# Side-chain replacements in a minibinder against a hemerythrin domain-containing protein

The target was a hemerythrin domain-containing protein from Pseudomonadota, and the sequence used may represent a single domain of it. The binding site lay on a largely helical surface that included a short glycine-containing loop. The binder was a helical minibinder of 74 residues. All structures and binding outcomes described here were computed, and none was measured.

Target sequence: MSNSPNDVSRRAAFASLGLVGAAAALTLPGCAKSKEDKEKTPEVSATEDLMREHGVLRRLLIVYRETAAVIRREPKTFDLAALASAADLFRTFGESYHEKGLEEAHVFPMVLKAGGPAAGLIDTLIAQHGRGRQINDYVIARTKAPSLGDGEPVAAALESFARMYEAHAALEDTVVFQAWKAAIGDKGLAEWSEKFEDIEHDTFKGDGFDLALQQVGAIEQRLGLADLSRYTAPPPAA

Starting binder sequence: MAKYNPEEFMSLPLDEPKEYARLEQRAREEEGLTDRAEIVAYIKEHSGLSDEAVERIARVRRARIEQWEESQAA

A model of the two together, with the target as the first chain:
Amino acid sequence: MSNSPNDVSRRAAFASLGLVGAAAALTLPGCAKSKEDKEKTPEVSATEDLMREHGVLRRLLIVYRETAAVIRREPKTFDLAALASAADLFRTFGESYHEKGLEEAHVFPMVLKAGGPAAGLIDTLIAQHGRGRQINDYVIARTKAPSLGDGEPVAAALESFARMYEAHAALEDTVVFQAWKAAIGDKGLAEWSEKFEDIEHDTFKGDGFDLALQQVGAIEQRLGLADLSRYTAPPPAA
Amino acid sequence: MAKYNPEEFMSLPLDEPKEYARLEQRAREEEGLTDRAEIVAYIKEHSGLSDEAVERIARVRRARIEQWEESQAA
């Protein structure tokens, strides 16, 4: 029948506590609320979804920077197939889904319509998406040969890609997505949270974020990059 | 294979859109303009950009908004 999920995050145990005295903790306003908890309550808000997807992409940028270093240090033994997998994941989850399906299709037009300082970034962000696709086209093509030969052009491309997208995503997270949220308001955020979940499921036939997490994790494990402690900065010079 | 030059990456031809955006913000915030045609006229008057460049940028932005609006009406 129904499910009357609560406001605080995940579905708590269905406490059939008829506690009137503790209504603030248990009942809340259950009777009418059970209807809004019907089925397709999104797990996260639209802005949280956009930003956690940037988390996946940032992990791929780390893979790119680390791979560039390995290409320069050990050009004959680096893992070409793992690089191909990383570029393919950035192409599908990052470029086709996140950038085209969410940002270019919906977020950017609405920010342009609202105007203001964030709208001033949109042309640059779109141009950077195009350059990113160009660079990933180059990287993917280079991974289809038996070896890189001279790997320095690929290493430089990976580093430039990562540098661009680090700045790109940071401004989207702190400026563009915040302006978008303000422009659409609380009701708009709820609506687009549901629409983004629908787009994700239509695209991936499942939980696209979880699938992307599994894929980036596998790439990281294959490359020896999964242990967070390996990134610990050295102590400063004495 | 052609050598990738990272310095050329930083030279994307975005100076015109950046100048447009700066003047649009000034038109809205300092001059209080809200009408799109008035804002475009303001930008033409105060920028070093050609009228053709201003009109091109305005058309691309308007097209993106209109395409989105049409997709929502369907």
């Amino acid at each position: 029948m129904s499910n009357s999920p609560n406001d605080v995050s995940r579905r708590a145990a269905f406490a059939s506590l008829g506690l009137v005295g503790a209504a603030a903790a248990l009942t809340l306003p259950g009777c009418a609320k059970s209807k809004e908890d019907k089925e397709k309550t999104p797990e996260v808000s639209a802005t949280e979804d956009l930003m956690r997807e940037h988390g996946v992409l940032r992990r791929l940028l780390i893979v790119y920077r680390e791979t560039a270093a390995v290409i320069r240090r050990e050009p004959k033994t680096f893992d070409l197939a793992a690089l191909a997998s990383a570029a393919d994941l950035f192409r599908t989850f990052g470029e086709s889904y996140h950038e085209k399906g969410l940002e270019e299709a919906h977020v950017f037009p609405m920010v342009l319509k609202a105007g203001g300082p964030a709208a001033g970034l949109i042309d640059t962000l779109i141009a950077q998406h195009g350059r990113g696709r160009q660079i990933n086209d180059y990287v993917i093509a280079r991974t289809k040969a038996p070896s890189l030969g001279d790997g320095e052009p690929v290493a430089a491309a990976l580093e430039s890609f990562a540098r661009m997208y680090e700045a790109h995503a940071a401004l989207e997270d702190t400026v563009v997505f915040q302006a978008w949220k303000a422009a659409i308001g609380d009701k708009g955020l709820a609506e687009w949270s549901e629409k983004f979940e629908d787009i994700e499921h239509d695209t991936f036939k499942g939980d696209g974020f979880d699938l992307a997490l599994q894929q980036v994790g596998a790439i990281e494990q294959r490359l020896g990059l999964a242990d967070l402690s390996r990134y610990t900065a050295p102590p400063p010079a004495a | 294979m052609a050598k990738y030059n990272p310095e050329e990456f930083m030279s994307l031809p975005l100076d015109e859109p950046k100048e447009y955006a700066r003047l649009e913000q000034r038109a809205r915030e300092e001059e209080g303009l809200t009408d799109r045609a008035e804002i475009v006229a303001y930008i033409k008057e105060h920028s070093g950009l050609s009228d053709e460049a201003v009109e091109r940028i305005a058309r691309v932005r308007r097209a993106r908004i209109e395409q989105w609006e049409e997709s929502q009406a369907a």

In the starting model, binder helix 4 lay against target P109, M110, L112 and K113. Helix 2 ran past target P117, G120 and D123, and the binder's N-terminal region reached target R131, Y138 and R142. Each round applied one or more replacements to the parent sequence, meaning the best design up to that point, and was judged against it.

## Helix 4 and the margins of the interface

Round 1 combined E29→P, R64→Y and I65→L, and the predicted effect on affinity was detrimental. In helix 4, R64 had rested on target L112 and I126. The tyrosine kept those contacts, added F108 and P109, and hydrogen-bonded to the backbone of E104. Binder L65 touched target P109 as well as the isoleucine's partners, L112 and K113. However, the pose shifted, and the binder's N-terminus left target Y138, R142 and A156. E29 had only grazed target P117, but a proline there may have strained helix 2. The replacements were not separated, and none was kept.

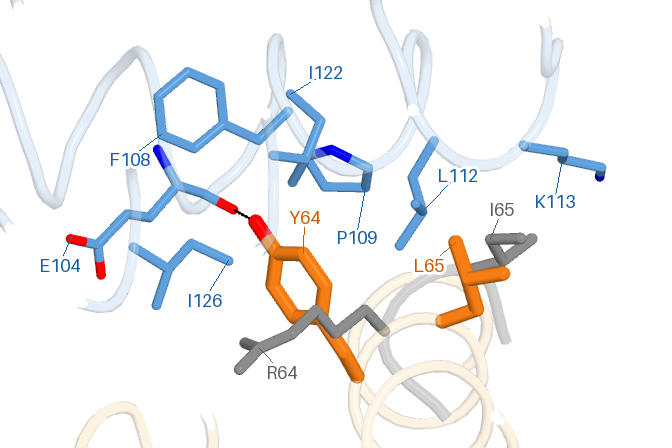
R64→Y and I65→L near target E104, F108, P109, L112, K113 and I126, with old side chains in gray, new ones in orange and target residues in blue. Dashes in these pictures mark polar contacts in a single prediction; the text counts only contacts that most of the models share.

With P6→I and Q25→E in round 2, the binder was predicted to hold the target less firmly. P6, in helix 1, had made no consistent target contact, whereas Q25, in helix 2, had lain against target P117. The variant could not be placed reliably, so its contacts offered no explanation. A negative charge may have been poorly suited to the uncharged surface around that proline. The parent sequence was retained.

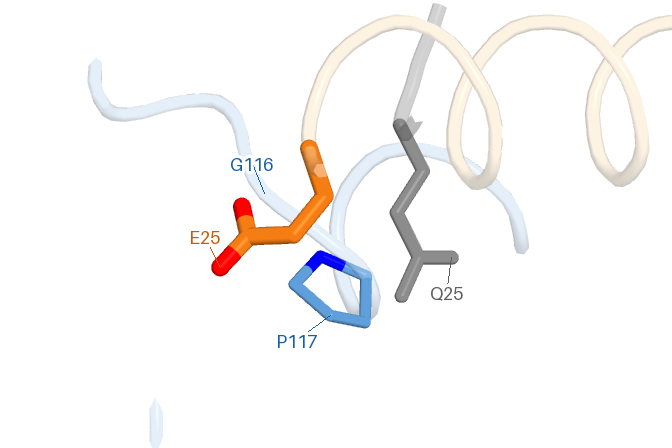
Q25→E beside target G116 and P117.

For M1→F and I57→L in round 3, modelled binding worsened. The binder's terminal methionine had leaned on target Y138 and R142, and I57 in helix 4 had just brushed target D123. Both replacements preserved hydrophobic character while altering shape, yet no dependable binding arrangement emerged. The cause remained unclear, and both were discarded.

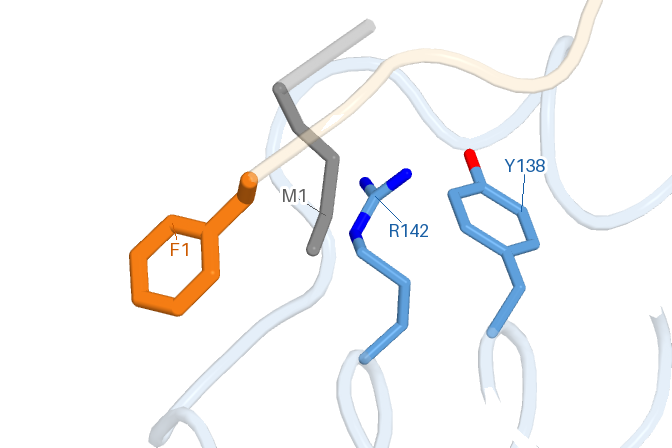
M1→F beside target Y138 and R142.

## Helix 1 and neighbouring positions

Round 4 introduced F9→H alone, and in comparison to the parent sequence the binder showed a large gain in predicted affinity. The phenylalanine had lain against target R131. In a shifted pose, the histidine hydrogen-bonded to target D123 and packed against both D123 and I126. Binder M10 settled on target I126 and G130, and binder R64 hydrogen-bonded to the backbone of E104, while the N-terminal contacts with target Y138, R142 and A156 disappeared. Histidine offers a flat ring that can also donate a hydrogen bond, which probably suited a site where a carboxylate adjoins an aliphatic side chain. F9→H was carried forward.

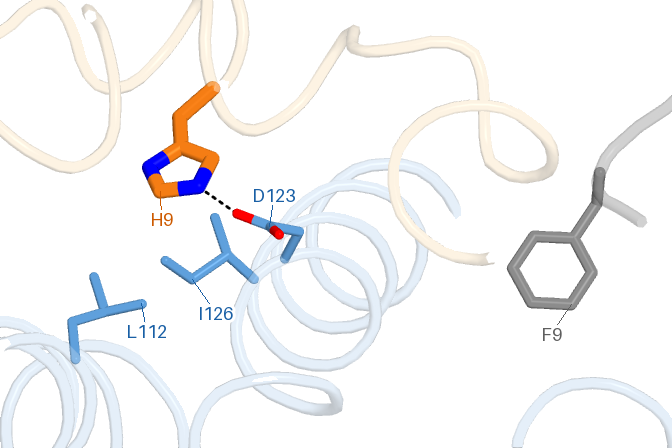
F9→H near target L112, D123 and I126, with the earlier binder laid onto the new pose.

Under M10→K, P17→M and R28→K in round 5, predicted affinity fell sharply. M10 had covered target I126 and G130. In helix 2, P17 had touched target D123, and R28 had lacked a regular partner. The variant had no well-defined position on the target, so this round alone could not show which replacement was responsible. It was not adopted.

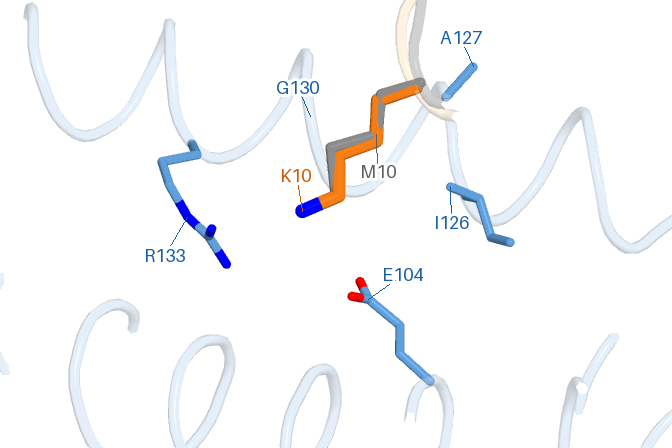
M10→K near target E104, I126, A127, G130 and R133.

Round 6 examined M10→K by itself, and computed binding was greatly diminished. The methionine's packing on target I126 and G130 was lost, and the lysine found no stable contact in its place. In this parent sequence, exchanging a nonpolar side chain for a charged one evidently gave up useful packing without compensation. The binder kept M10.

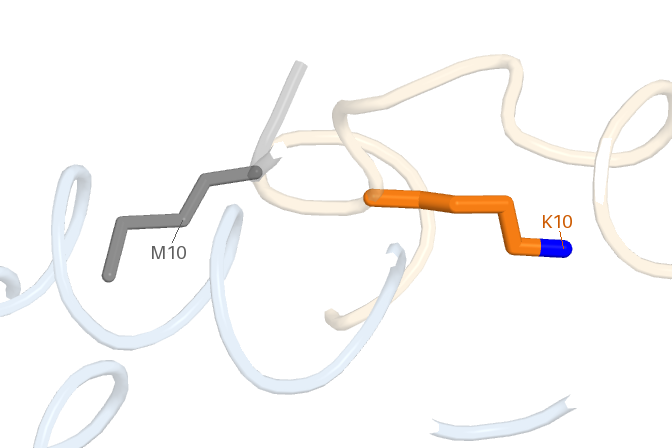
M10→K with the earlier binder laid onto the new pose, where no target residue is close enough to be drawn.

Round 7 paired M10→K with R28→K, and the expected effect on affinity was strongly detrimental. K10 again failed to engage the target, while K28 made only glancing contact with target A114 and G115. Binder A21 also left target G120, and binder R64 lost its hydrogen bonds to the backbone of E104 and A105. The second lysine thus provided no rescue, and the pair was rejected.

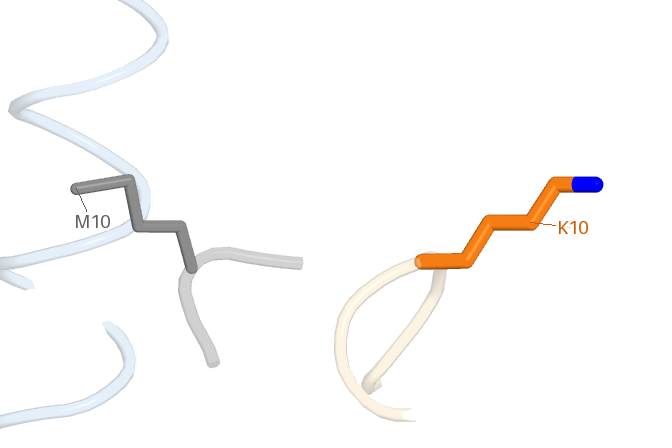
M10→K with the earlier binder laid onto the new pose and no target residue within drawing range.

With M10→K and P17→M in round 8, the binder was modelled as holding the target far less firmly. These positions had contacted target I126, G130 and D123, but the variant could not be positioned with any certainty. Because M10→K had been damaging alone, the result said little about M17. The parent sequence was unchanged.

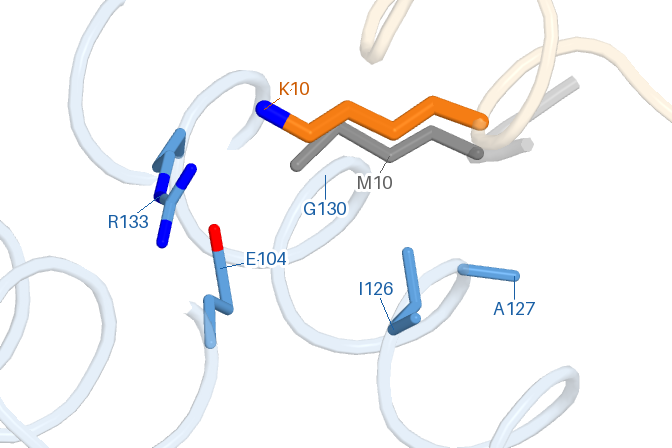
M10→K near target E104, I126, A127, G130 and R133.

For H9→Q, L12→S and L14→Q in round 9, predicted binding worsened markedly. Q9 reproduced neither the histidine's hydrogen bond to target D123 nor its packing on I126. In the following loop, S12 lost the leucine's marginal contact with D123. At the start of helix 2, L14 had rested on target T124, whereas Q14 formed a backbone hydrogen bond with T124 and touched A127. Binder M10 also came away from target I126 and G130. The loss of the histidine was a plausible cause, although removing the leucines could also have loosened the binder's fold. None of these replacements was kept.

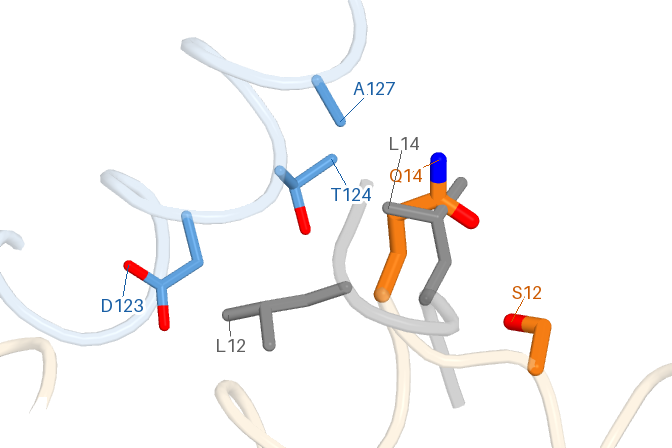
L14→Q and L12→S near target D123, T124 and A127.

## The central face of helix 4

Round 10 introduced R61→G and R64→A, and relative to the parent sequence the binder showed a large loss of predicted affinity. R61 had formed a salt bridge with target D123, hydrogen-bonded to the backbone of A119 and packed on L112. R64 had bonded to the backbone of target E104 and A105 while covering P109 and L112. No reliable complex was obtained for the variant. Glycine and alanine were presumably too small to replace these interactions, and glycine may also have destabilized the helix. Both arginines were restored.

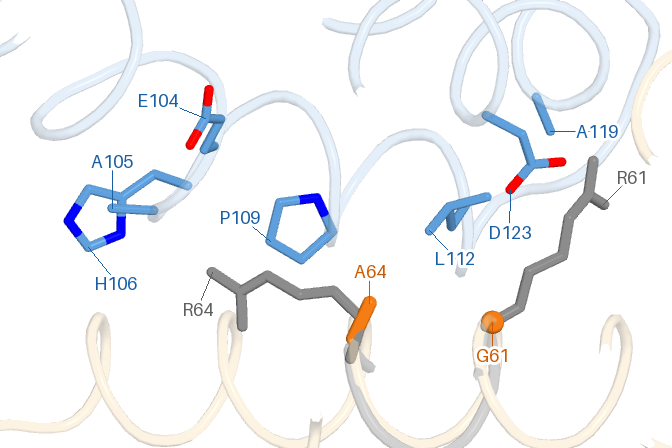
R61→G and R64→A near target E104, A105, P109, L112, A119 and D123, with the variant laid onto the earlier design's pose.

Under R62→Q and R64→M in round 11, predicted affinity rose. Position 62 made no persistent target contact before or after. M64 gave up the arginine's backbone hydrogen bonds but spread across target E104, F108, P109, L112 and I126, and binder R28 gained packing on target G115. A flexible, uncharged side chain probably fitted this mostly hydrophobic patch better, although a contribution from Q62 could not be excluded. Both replacements entered the parent sequence.

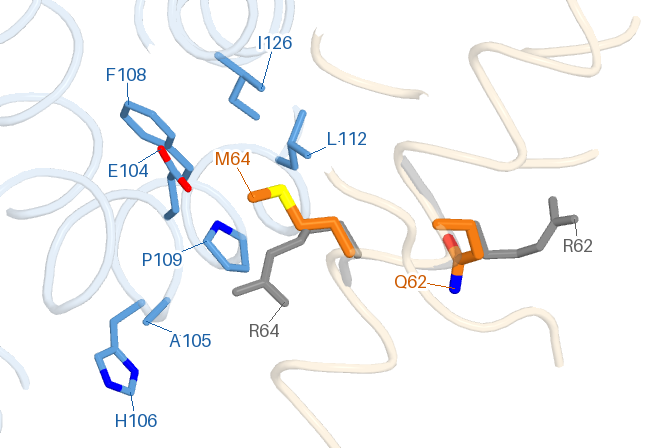
R64→M and R62→Q, shown with target E104, F108, P109, L112 and I126.

## The target-facing sides of helices 1 and 2

Round 12 examined R28→K, and computed binding was essentially unaffected. The arginine had packed against target G115 and hydrogen-bonded to its backbone, whereas the lysine made only faint contact with it. That hydrogen bond therefore appeared to contribute little. With no advantage from the lysine, R28 stayed.

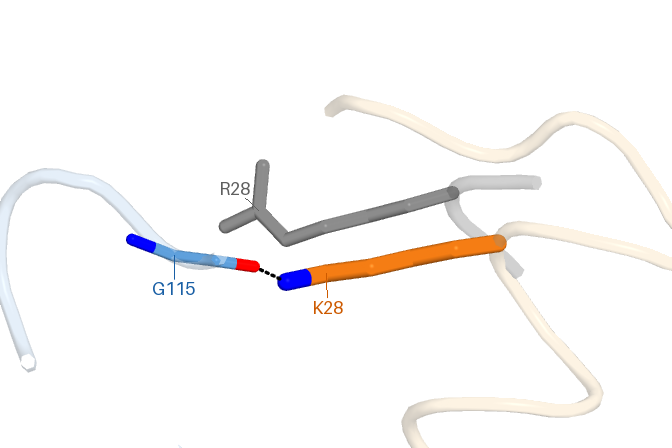
R28→K beside target G115.

Round 13 combined N5→D, M10→K and E24→F, and the predicted effect on affinity was severely detrimental. Binder positions 5 and 24 had no consistent target partner in either form. The pose shifted, with K10 leaving target I126 to lie along G130, R133 and Q134, form a salt bridge with D137 and make a backbone hydrogen bond with R131. Binder Y4 and P6 reached target E104, but H9 lost its hold on target D123, and R28 no longer packed on G115. The new contacts apparently did not make up for those lost, and the variant was dropped.

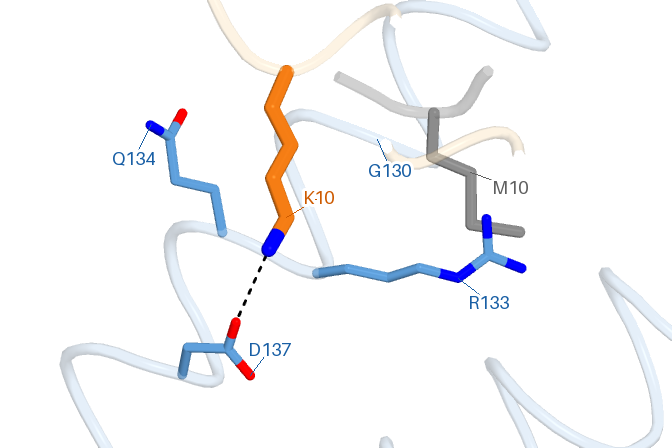
M10→K near target G130, R133, Q134 and D137, with the earlier binder laid onto the new pose.

With M10→K, P17→M and E24→F in round 14, the binder was predicted to hold the target more firmly. This time K10 preserved the methionine's packing on target I126 and G130 and added a salt bridge with E104. M17 touched target D123, as the proline had, and F24 packed on target G115, which the glutamate had not engaged. Lysine's hydrocarbon stem and charged tip seemed able to serve both roles when suitably positioned, and the exposed glycine offered room for an aromatic ring.

This variant differed from that of round 13 only in having N5 and M17, and from that of round 8 in having F24, Q62 and M64. The benefit thus seemed to depend on the combination and could not be credited to one residue. All three replacements were carried forward.

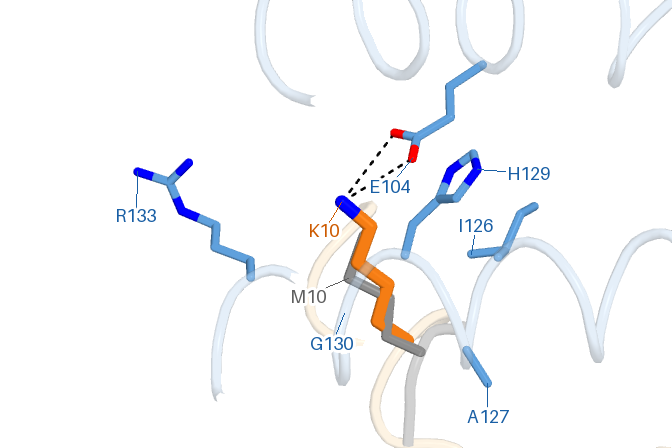
M10→K near target E104, I126, H129, G130 and R133.

For H9→F and K10→M in round 15, modelled binding worsened greatly. The restored residues still packed well, F9 on target D123 and I126 and M10 on I126 and G130, and binder L14 gained contact with target A127. However, the hydrogen bond to target D123 and the salt bridge with E104 were both gone. Together with round 4, this suggested that nonpolar packing alone served this acidic region poorly. H9 and K10 were retained.

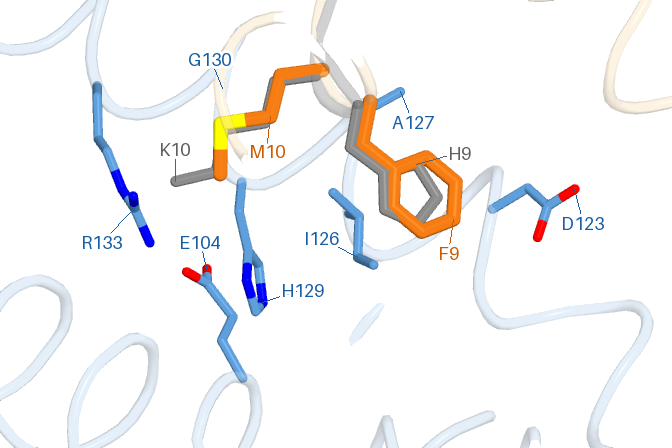
H9→F and K10→M near target E104, D123, I126 and G130.

## Binder position 64

Round 16 introduced M64→N, and compared with the parent sequence the binder showed a loss of predicted affinity. The methionine had spanned target E104, F108, P109, L112 and I126, while the shorter, polar asparagine reached only L112. This single replacement supported the inference that the patch favored a long, nonpolar side chain. M64 was kept.

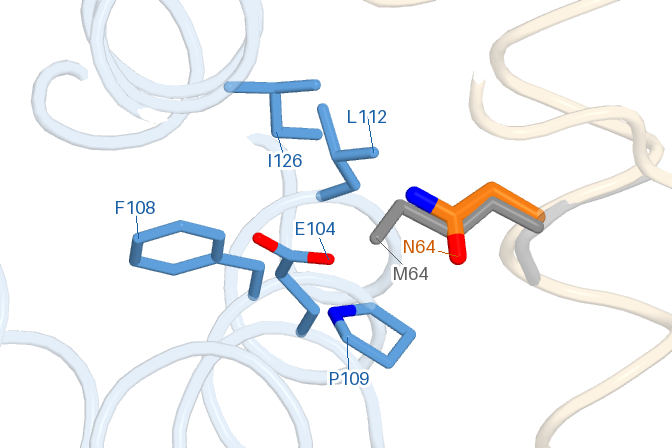
M64→N near target E104, F108, P109, L112 and I126.

## The resulting interface

The best design was that of round 14, carrying F9→H, M10→K, P17→M, E24→F, R62→Q and R64→M. Its interface was modelled with confidence, and its predicted binding was far better than that of the starting design.

Final binder sequence: MAKYNPEEHKSLPLDEMKEYARLFQRAREEEGLTDRAEIVAYIKEHSGLSDEAVERIARVRQAMIEQWEESQAA

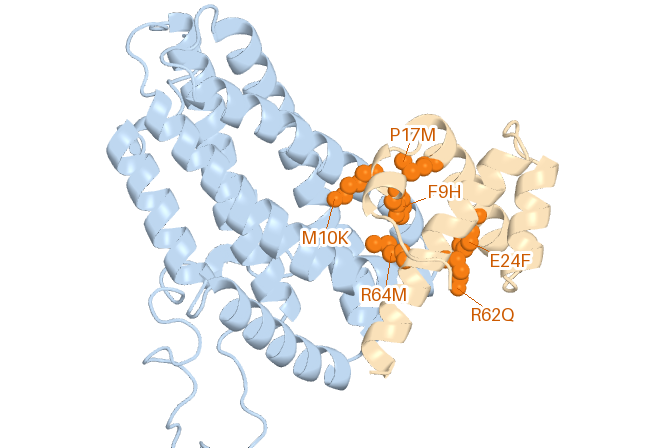
The whole final complex, with the target in pale blue, the binder in pale orange and side chains that differ from the start as orange spheres.

The predictions favored a binder that covered the target's hydrophobic patch around F108, P109, L112 and I126 while pairing with the nearby acidic residues. The clearest preferences were histidine at binder position 9, for hydrogen bonding to target D123 and packing on I126, and a long, flexible, nonpolar residue at position 64. Lysine at position 10 could bridge to target E104, but was favored only in the design that also carried M17, F24, Q62 and M64.

The rest of helix 4 supplied salt bridges from R61 to target D123 and from E69 to target K113. Binder I65 packed on target L112 and K113, W68 on P109 and M110, and Q72 on W192, with a hydrogen bond to K195. In helix 2, binder A21, F24 and Q25 lay along target G115 to G120, and position 28 accepted arginine or lysine. Most of these supporting positions were not tested individually.

The predictions argued against phenylalanine at position 9, a short polar residue at 64, and truncating 61 and 64 together. They also disfavored lysine at 10 in designs where it failed to reach target E104, even when it found new contacts elsewhere.